# A nanobody interface on a universal stress protein

The target is a universal stress protein from Alphaproteobacteria: MTDVVKKVYDTEDDNQRIFLVVVDNSEEMLVALRFACMRAKSLGGRVALFRDIEPSDYHHWAAVSDLMQQEAREAAEERLNELAQEVVELSGQIPALYIRAGPIEEELIALINEEPTISVLVLAASASKDGPGPLVSHLIGKGTNSCRIPITIVPGNLSASQIDALA

The starting binder is a nanobody (VHH): QVQLQESGGGLVQAGGSLRLSCAASAALSRFLAYGWYRQAPGKERAAAAAAYPGGGGVAADSVKGRFTISRDNAKNTVYLQMNSLKPEDTAVYYCAATGFRRPNKDYWGQGTQVTVSS

This is the structural model for those sequences.
């Protein structure tokens, strides 16, 4: 497996694996986050966090639209910083943070294509009876030729100890 | 291409303070994040404290409230103020920055030793 000598030369090493987590308001997102952090810690990789800002198309005046977008971006930055604190605690590495505006499915794939260093997408499936969640469903169904990296889908109801044992 | 140079380490008694400096050869706005990692004897290197250029930052729980990161953008310099130092803070401290266009590439300083005696 991995050569331990490589860690001795990490000062200029740019081979870190990037585990991308999509940040939303779901409970299962925290499961995906923990899984990504534990994998990154185990493999010497980095977590990247992605937050999408929903588009708003009801703008009668540009000043009102700009204020609403600024407030949404500020809220996203605050949320990402809270989660970045957790990433540091769990993984020991500082995460990369990404904020995009637009439809989440399109913006997620665009980010993955634009940032070739992103190597794994980590998602959690909702344990809800209504299915695994709209993003997971979309990627399994319609995302086939547009996603260039592996997608890891973890059950959204795993406990912290279960995640740590599997990661 | 980017160079980071640390200074300010040394020997200090428990309860004391030190300020580390890190001068970068490029503008701090070119990074996704910058700050300090540390590696204690026998431990893996881990983030101690870091900041994002747009605002916000992180700090390990073990140093939260005691370590404060700040910057001087005109001098391309990042500072780590370390207060209430404990023997477990003994480590080599590395200034690090993550490149904006390549988030899997970190730039590292050579490290500065901080030793906290009890």
């Amino acid at each position: 497996m991995t050569d331990v000598v490589k860690k001795v030369y990490d000062t200029e090493d740019d081979n870190q694996r990037i585990f991308l987590v999509v940040v939303d308001n779901s409970e299962e997102m925290l499961v995906a986050l923990r899984f990504a952090c534990m994998r990154a810690k185990s493999l010497g990789g980095r977590v990247a966090l992605f937050r999408d800002i929903e588009p708003s198309d009801y703008h009668h005046w540009a000043a009102v639209s700009d204020l609403m977008q600024q407030e949404a971006r500020e809220a996203a930055e605050e949320r990402l910083n809270e989660l970045a604190q957790e990433v540091v605690e769990l993984s020991g590495q500082i995460p990369a943070l990404y904020i995009r505006a637009g439809p989440i499915e399109e913006e997620l794939i665009a980010l993955i294509n634009e940032e070739p260093t992103i190597s794994v997408l980590v998602l959690a499936a909702s344990a809800s009876k209504d299915g695994p969640g709209p993003l997971v469903s979309h990627l399994i169904g319609k995302g086939t030729n547009s996603c260039r990296i592996p997608i890891t889908i973890v059950p959204g109801n795993l406990s912290a100890s279960q995640i740590d044992a599997l990661a | 291409q980017v160079q980071l140079q640390e200074s300010g380490g040394g020997l200090v008694q428990a309860g004391g303070s030190l300020r580390l400096s890190c001068a970068a050869s490029a503008a701090l706005s070119r990074f996704l994040a910058y700050g300090w990692y540390r590696q204690a004897p026998g431990k893996e290197r881990a983030a101690a404290a870091a900041a994002y250029p747009g605002g916000g930052g992180v700090a390990a729980d073990s140093v939260k409230g005691r370590f404060t990161i700040s910057r001087d953008n005109a001098k391309n310099t990042v500072y780590l103020q370390m207060n209430s130092l404990k023997p477990e803070d003994t480590a080599v401290y590395y200034c690090a920055a993550t490149g904006f266009r390549r988030p899997n590439k970190d730039y590292w300083g050579q490290g500065t030793q901080v030793t906290v005696s009890s």

Residues are numbered sequentially along each chain, without an antibody numbering scheme. All structures and outcomes here are predicted by a model; none is measured.

## The site

The site spans a target helix (N81 to E89), the following loop (G92 to P95), nearby strands bearing R46, L97 and Y98, and flanking loops. Binder framework residues Y37 and A47 and CDR2 residues A50 and Y52 surround target I94. Further along CDR2, binder G57, V58 and A59 lie against the helix. In CDR3, binder D106 forms a salt bridge with target R46.

Each variant is compared with the parent sequence, the best design up to that point.

## CDR3 at target R46

Following D106->F, predicted binding to the target is essentially unaltered. The salt bridge to target R46 gives way to a phenyl ring resting against R46 and I94, and the binder shifts. Binder A47, Y52 and P103 find new packing, while G57 loses its backbone hydrogen bond to target N81 and N104 leaves target Q16 and T117. Gains and losses may roughly cancel. The parent sequence keeps D106.

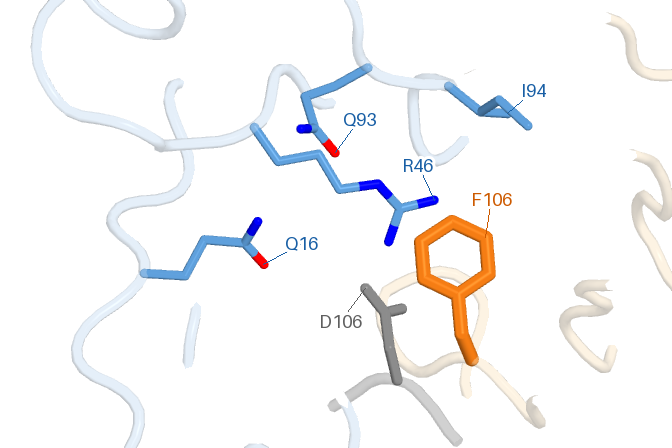
D106->F near target R46 and I94, with the old side chain in gray, the new one in orange and target residues in blue. In every panel, a dashed line is a polar contact in that particular model; the discussion ignores those that don't recur across predictions.

## CDR2 and its neighbouring loops

Carrying V58->N/A59->N, the binder forms a predicted interaction far weaker than that of the parent sequence. Binder V58 normally sits against target A84 and V88, and the backbone of A59 hydrogen-bonds to target Q85. The variant has no reliable placement. A polar amide is probably a poor partner for that small hydrophobic patch, although the two replacements cannot be judged separately. Both are dropped.

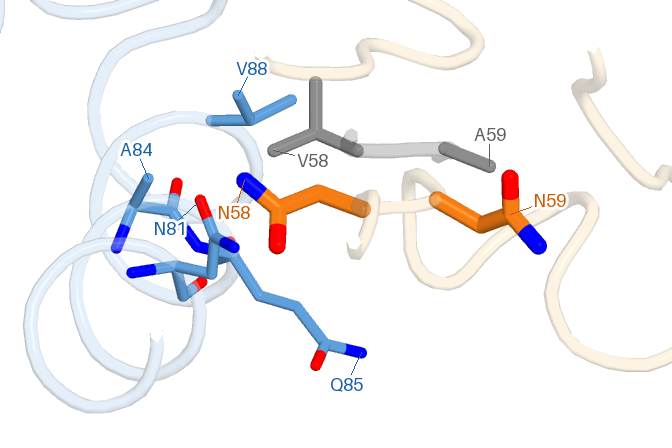
V58->N/A59->N beside target N81, A84, Q85 and V88.

What V58->W does is reduce predicted binding. Tryptophan offers plenty of nonpolar surface to target A84 and V88, yet the model no longer settles on a binding mode. The likely difficulty is fitting an indole where a compact valine meets the helix. V58 stays.

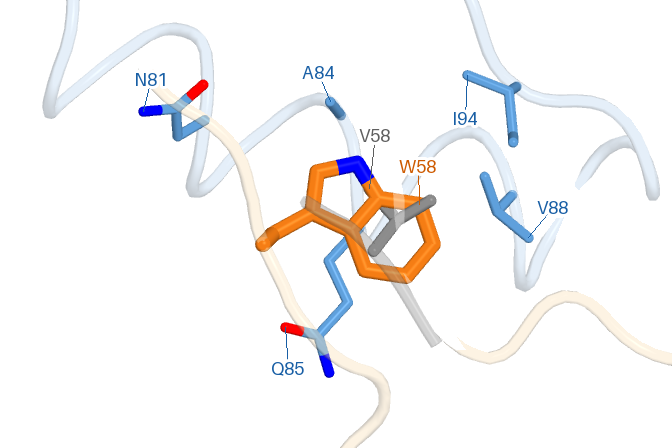
V58->W with target A84, V88 and nearby residues.

Predicted binding, given Y52->D, drops sharply. The binder's tyrosine lies against target I94 and L97 and hydrogen-bonds to the backbone of P95; with aspartate, the complex is poorly defined. A short, charged side chain presumably can neither cover those hydrophobic residues nor donate that bond. The replacement is discarded.

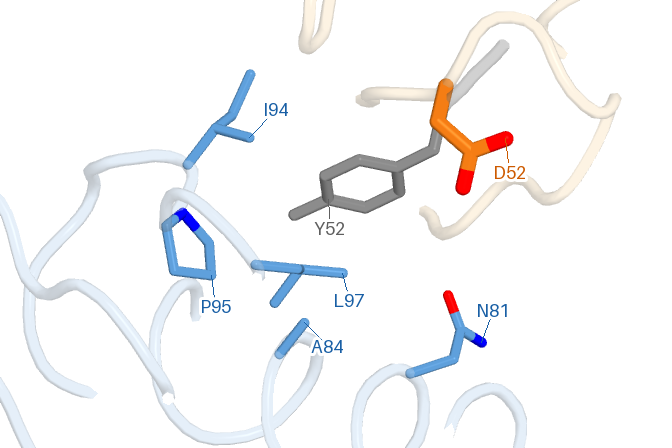
Y52->D, laid onto the parent's pose, near target I94, P95 and L97.

The predicted verdict on L32->I/G56->T is much reduced binding. In the parent sequence, binder L32 in CDR1 only grazes target A96, and G56 only grazes target N81. These faint contacts do not explain why the variant lacks a dependable pose. Both new residues are beta-branched and could strain their loops, particularly in place of glycine, but neither is tested alone. Neither is kept.

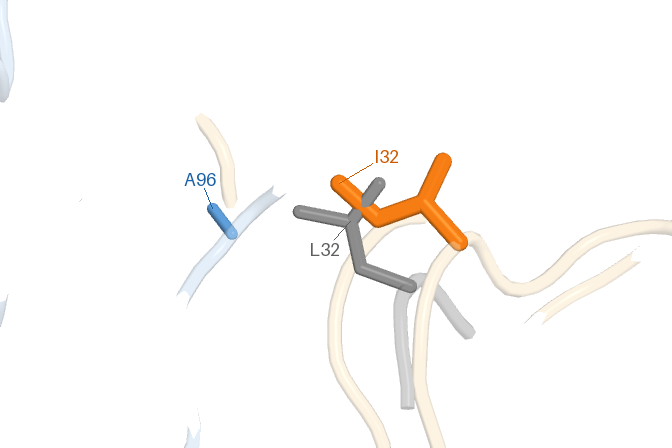
The L32->I replacement next to target A96.

Following Y52->F/P103->I, modelled binding is reduced, and the binder's position becomes uncertain. Phenylalanine retains the ring but lacks the hydroxyl for the hydrogen bond to target P95. Isoleucine removes proline's restraint on CDR3, where the backbone of binder P103 bonds to target R46. Either change could be responsible, and the parent sequence stands.

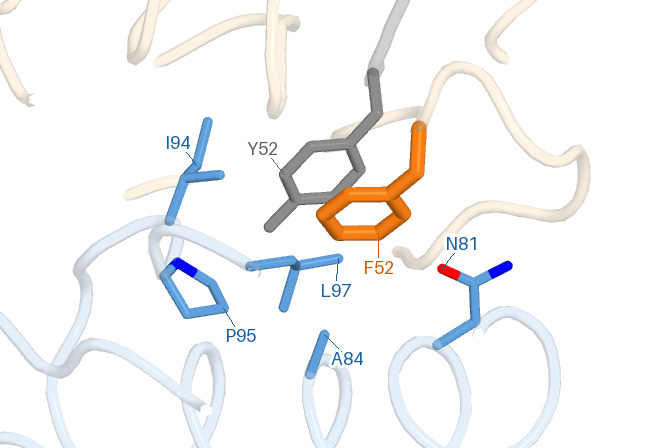
The Y52->F replacement among target I94, P95 and L97.

## CDR3 at the acidic edge

Carrying K105->N, the binder forms a predicted interaction that about matches that of the parent sequence. The lysine only brushes target D14, and after a shift in pose the asparagine only brushes target E12. With so little contact, the positive charge seems to add little in this parent. K105 is retained.

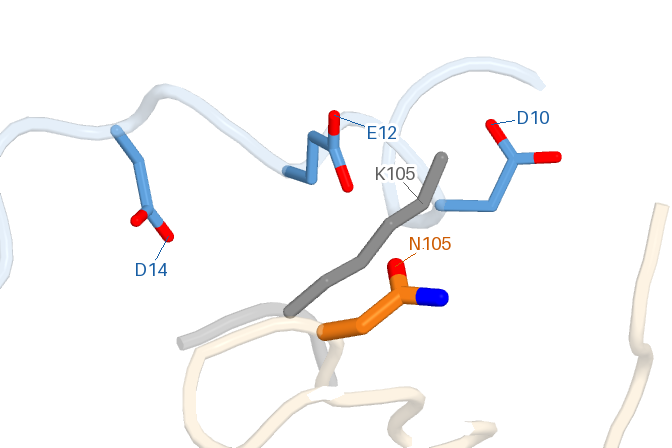
K105->N near target D10, E12 and D14.

## Around target I94 and R46

What A33->N does is greatly boost predicted binding. The alanine in CDR1 scarcely reaches target I94, whereas the longer asparagine packs against it, though binder N104 loses its contact with target Q16. Asparagine is polar, but the new contact is packing, with no hydrogen bond seen, so the benefit plausibly comes from filling space beside I94. This variant becomes the parent sequence.

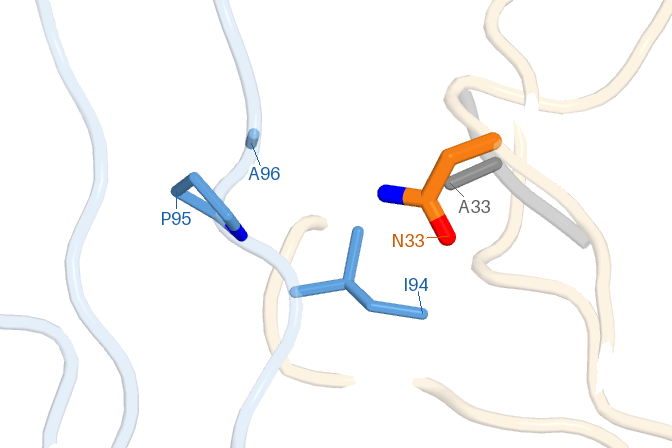
A33->N beside target I94, P95 and A96.

Predicted binding, given T98->L, falls steeply. In the current parent, binder T98 hydrogen-bonds to target R46. Leucine has no hydroxyl and makes only glancing contact with the arginine. The pose moves, bringing binder Y52 onto target A84 and taking N104 off target I18. The result suggests that R46 needs a small polar partner here, and T98 is kept.

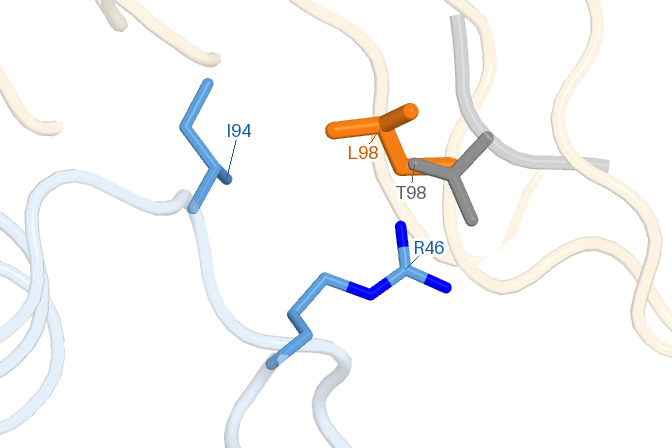
T98->L with target R46 and I94.

The predicted verdict on A50->S is a large loss of binding. The methyl group of binder A50 rests on target I94, and with serine no convincing pose emerges. Although the change in size is small, a hydroxyl pressed against isoleucine may give up water without finding a hydrogen-bond partner. A50 remains.

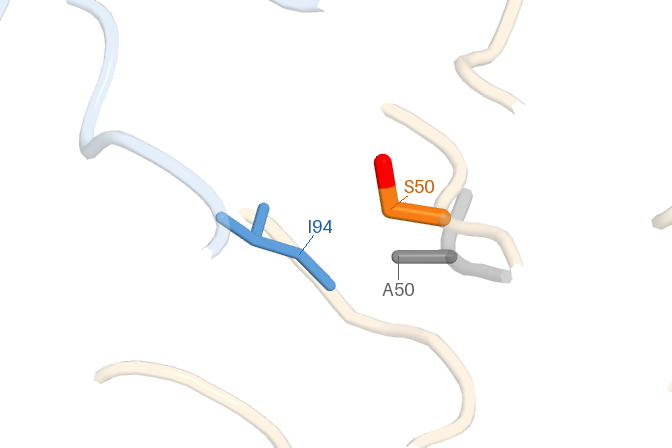
A50->S next to target I94.

## Along the rim, from target E12 to the helix

Following K105->M, predicted binding is greatly reduced. In the parent containing N33, binder K105 lies against target E12 and forms a salt bridge with it. Methionine is similarly long but neutral, and it just skims target D14 as the binder shifts. Charge may matter more now than when K105->N was tried and the lysine had no such bridge. The methionine is not carried forward.

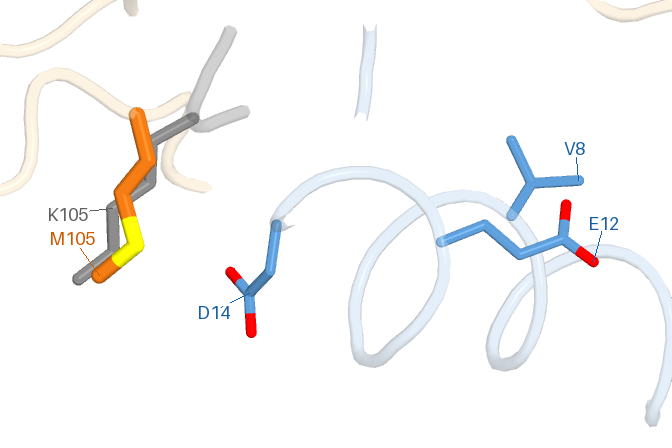
K105->M near target V8, E12 and D14.

Carrying V58->Y, the binder forms a modelled interaction far weaker than that of the parent sequence. Binder V58 here nestles against target A84, Q85 and V88, while the tyrosine variant cannot be placed with confidence. Together with the tryptophan result, this points to limited room for an aromatic ring against the helix. The valine stays.

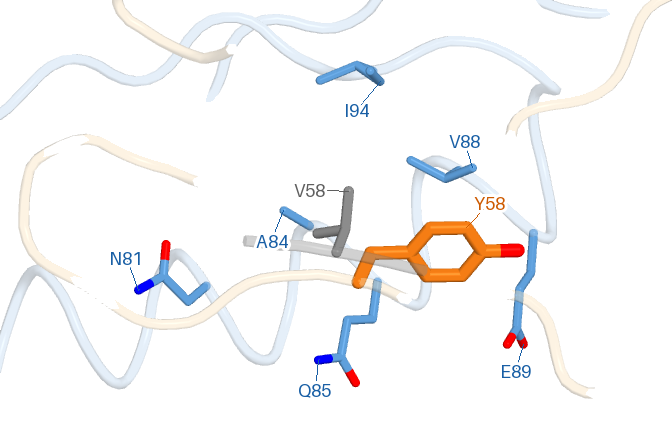
V58->Y facing target A84, Q85 and V88.

What D106->F does in the current parent is sharply reduce predicted binding. The salt bridge to target R46 is removed, and this time no well-defined alternative pose appears. The same replacement is neutral in the starting sequence, which differs only at position 33. Perhaps binder N33, beside target I94, hinders the rearrangement that accommodated the ring before. D106 is kept, and the pair of results shows that tolerance of a replacement depends on its background.

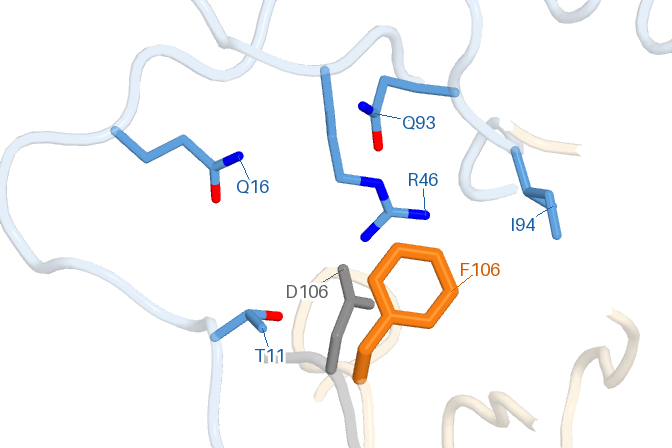
D106->F in the N33 background, near target R46, Q93 and I94.

Predicted binding, given K105->R, rises. Arginine preserves the positive charge but loses the lysine's salt bridge to target E12 and holds no lasting contact with the target. Elsewhere, binder Y52 gains packing on target A84. The local contacts do not explain the improvement, though a general attraction to the acidic D10, E12 and D14 stretch of the target would also fit the methionine result. R105 enters the parent sequence.

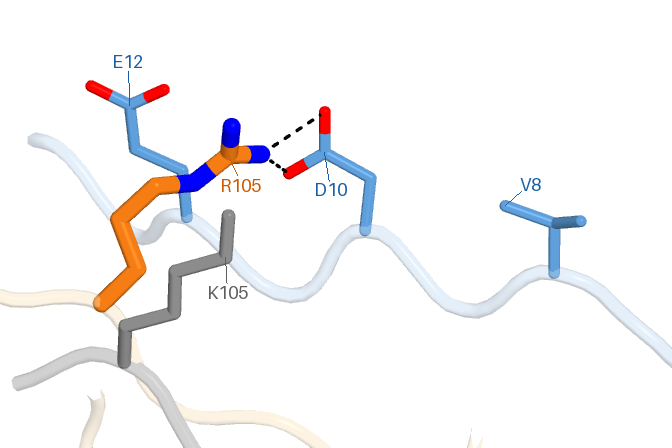
K105->R near target V8, D10 and E12.

## Beside the target's L97 and Y98 strand

The predicted verdict on L32->M/F100->D is improved binding. Binder L32 by now rests against target Y98, and methionine maintains that contact. Binder F100 has only a marginal contact with target E115, and the aspartate has no persistent one. A flexible methionine may fit the ring better, or an exposed CDR3 position may prefer a polar residue, but the contacts cannot assign the credit. Both replacements join the parent sequence.

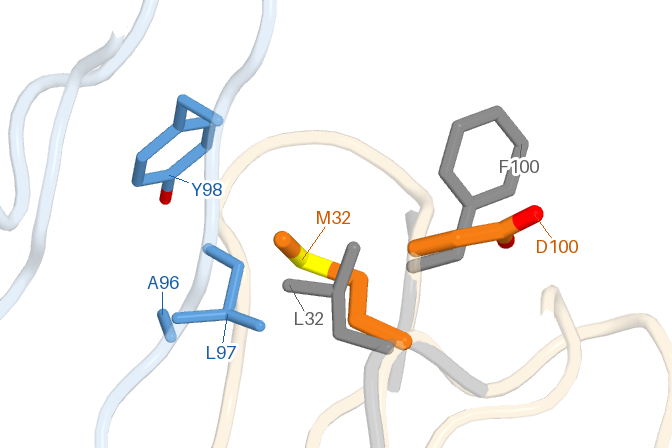
L32->M/F100->D, with target A96, L97 and Y98 shown.

Following Y52->M/D106->K, predicted binding is strongly reduced. Binder Y52 packs against target A84 and L97 and bonds to the P95 backbone; methionine touches N81, I94 and L97 but cannot make that bond. Lysine at binder position 106 turns the salt bridge into a close approach of like charges with target R46. The binder shifts, losing the packing of N33 on target I94 and the hydrogen bonds from Y37 to target Q93 and from G57 to target N81. Both replacements plausibly contribute, and neither is adopted.

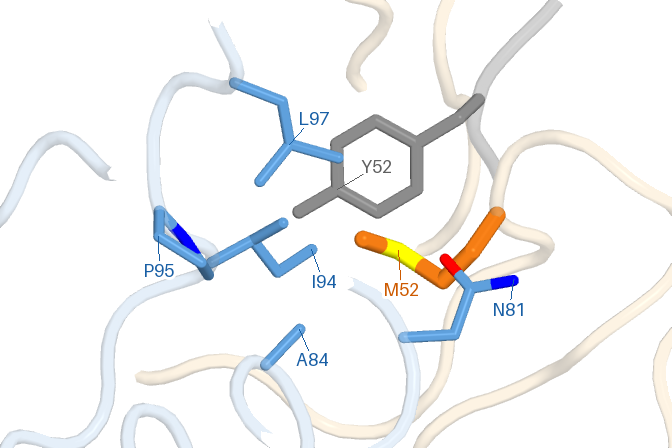
The Y52->M replacement near target N81, A84, I94, P95 and L97.

## The complete interface

The best design carries L32->M/A33->N/F100->D/K105->R. Its interface is confidently modelled, and its predicted binding is far better than that of the starting sequence.

Its sequence is: QVQLQESGGGLVQAGGSLRLSCAASAALSRFMNYGWYRQAPGKERAAAAAAYPGGGGVAADSVKGRFTISRDNAKNTVYLQMNSLKPEDTAVYYCAATGDRRPNRDYWGQGTQVTVSS

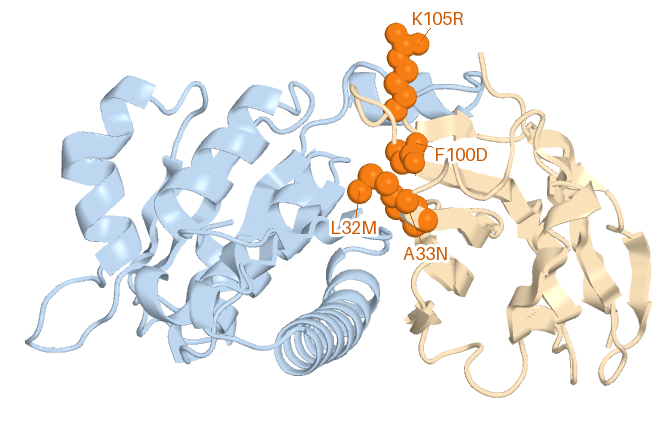
The whole final complex, with the target in pale blue, the binder in pale orange and side chains that differ from the start as orange spheres.

## What the target wants

The predictions favor a close fit around target I94, provided by binder N33, Y37, A47 and A50, with position 50 small and nonpolar. They favor tyrosine at binder position 52, which combines packing with a hydrogen bond to the P95 backbone, although only its replacement by aspartate is tested alone. Against the target helix they favor a compact hydrophobic V58, flanked by the backbone hydrogen bonds of G57 and A59.

Target R46 is best served in these models by the hydroxyl of binder T98 and the negative charge of D106. At binder position 105 the predictions favor a positive residue once N33 is present, arginine above lysine. Binder M32, against target Y98, and D100 are supported only as a pair. In the final model, binder R102 also forms a salt bridge with target E114 and N104 hydrogen-bonds to target Y98 and E115, but neither position is varied.

The predictions argue against aromatic bulk at binder position 58, a hydroxyl at 50, an acid at 52 and leucine at 98. With N33 in place, they also argue against methionine at 105 and against giving up the acidic partner of target R46.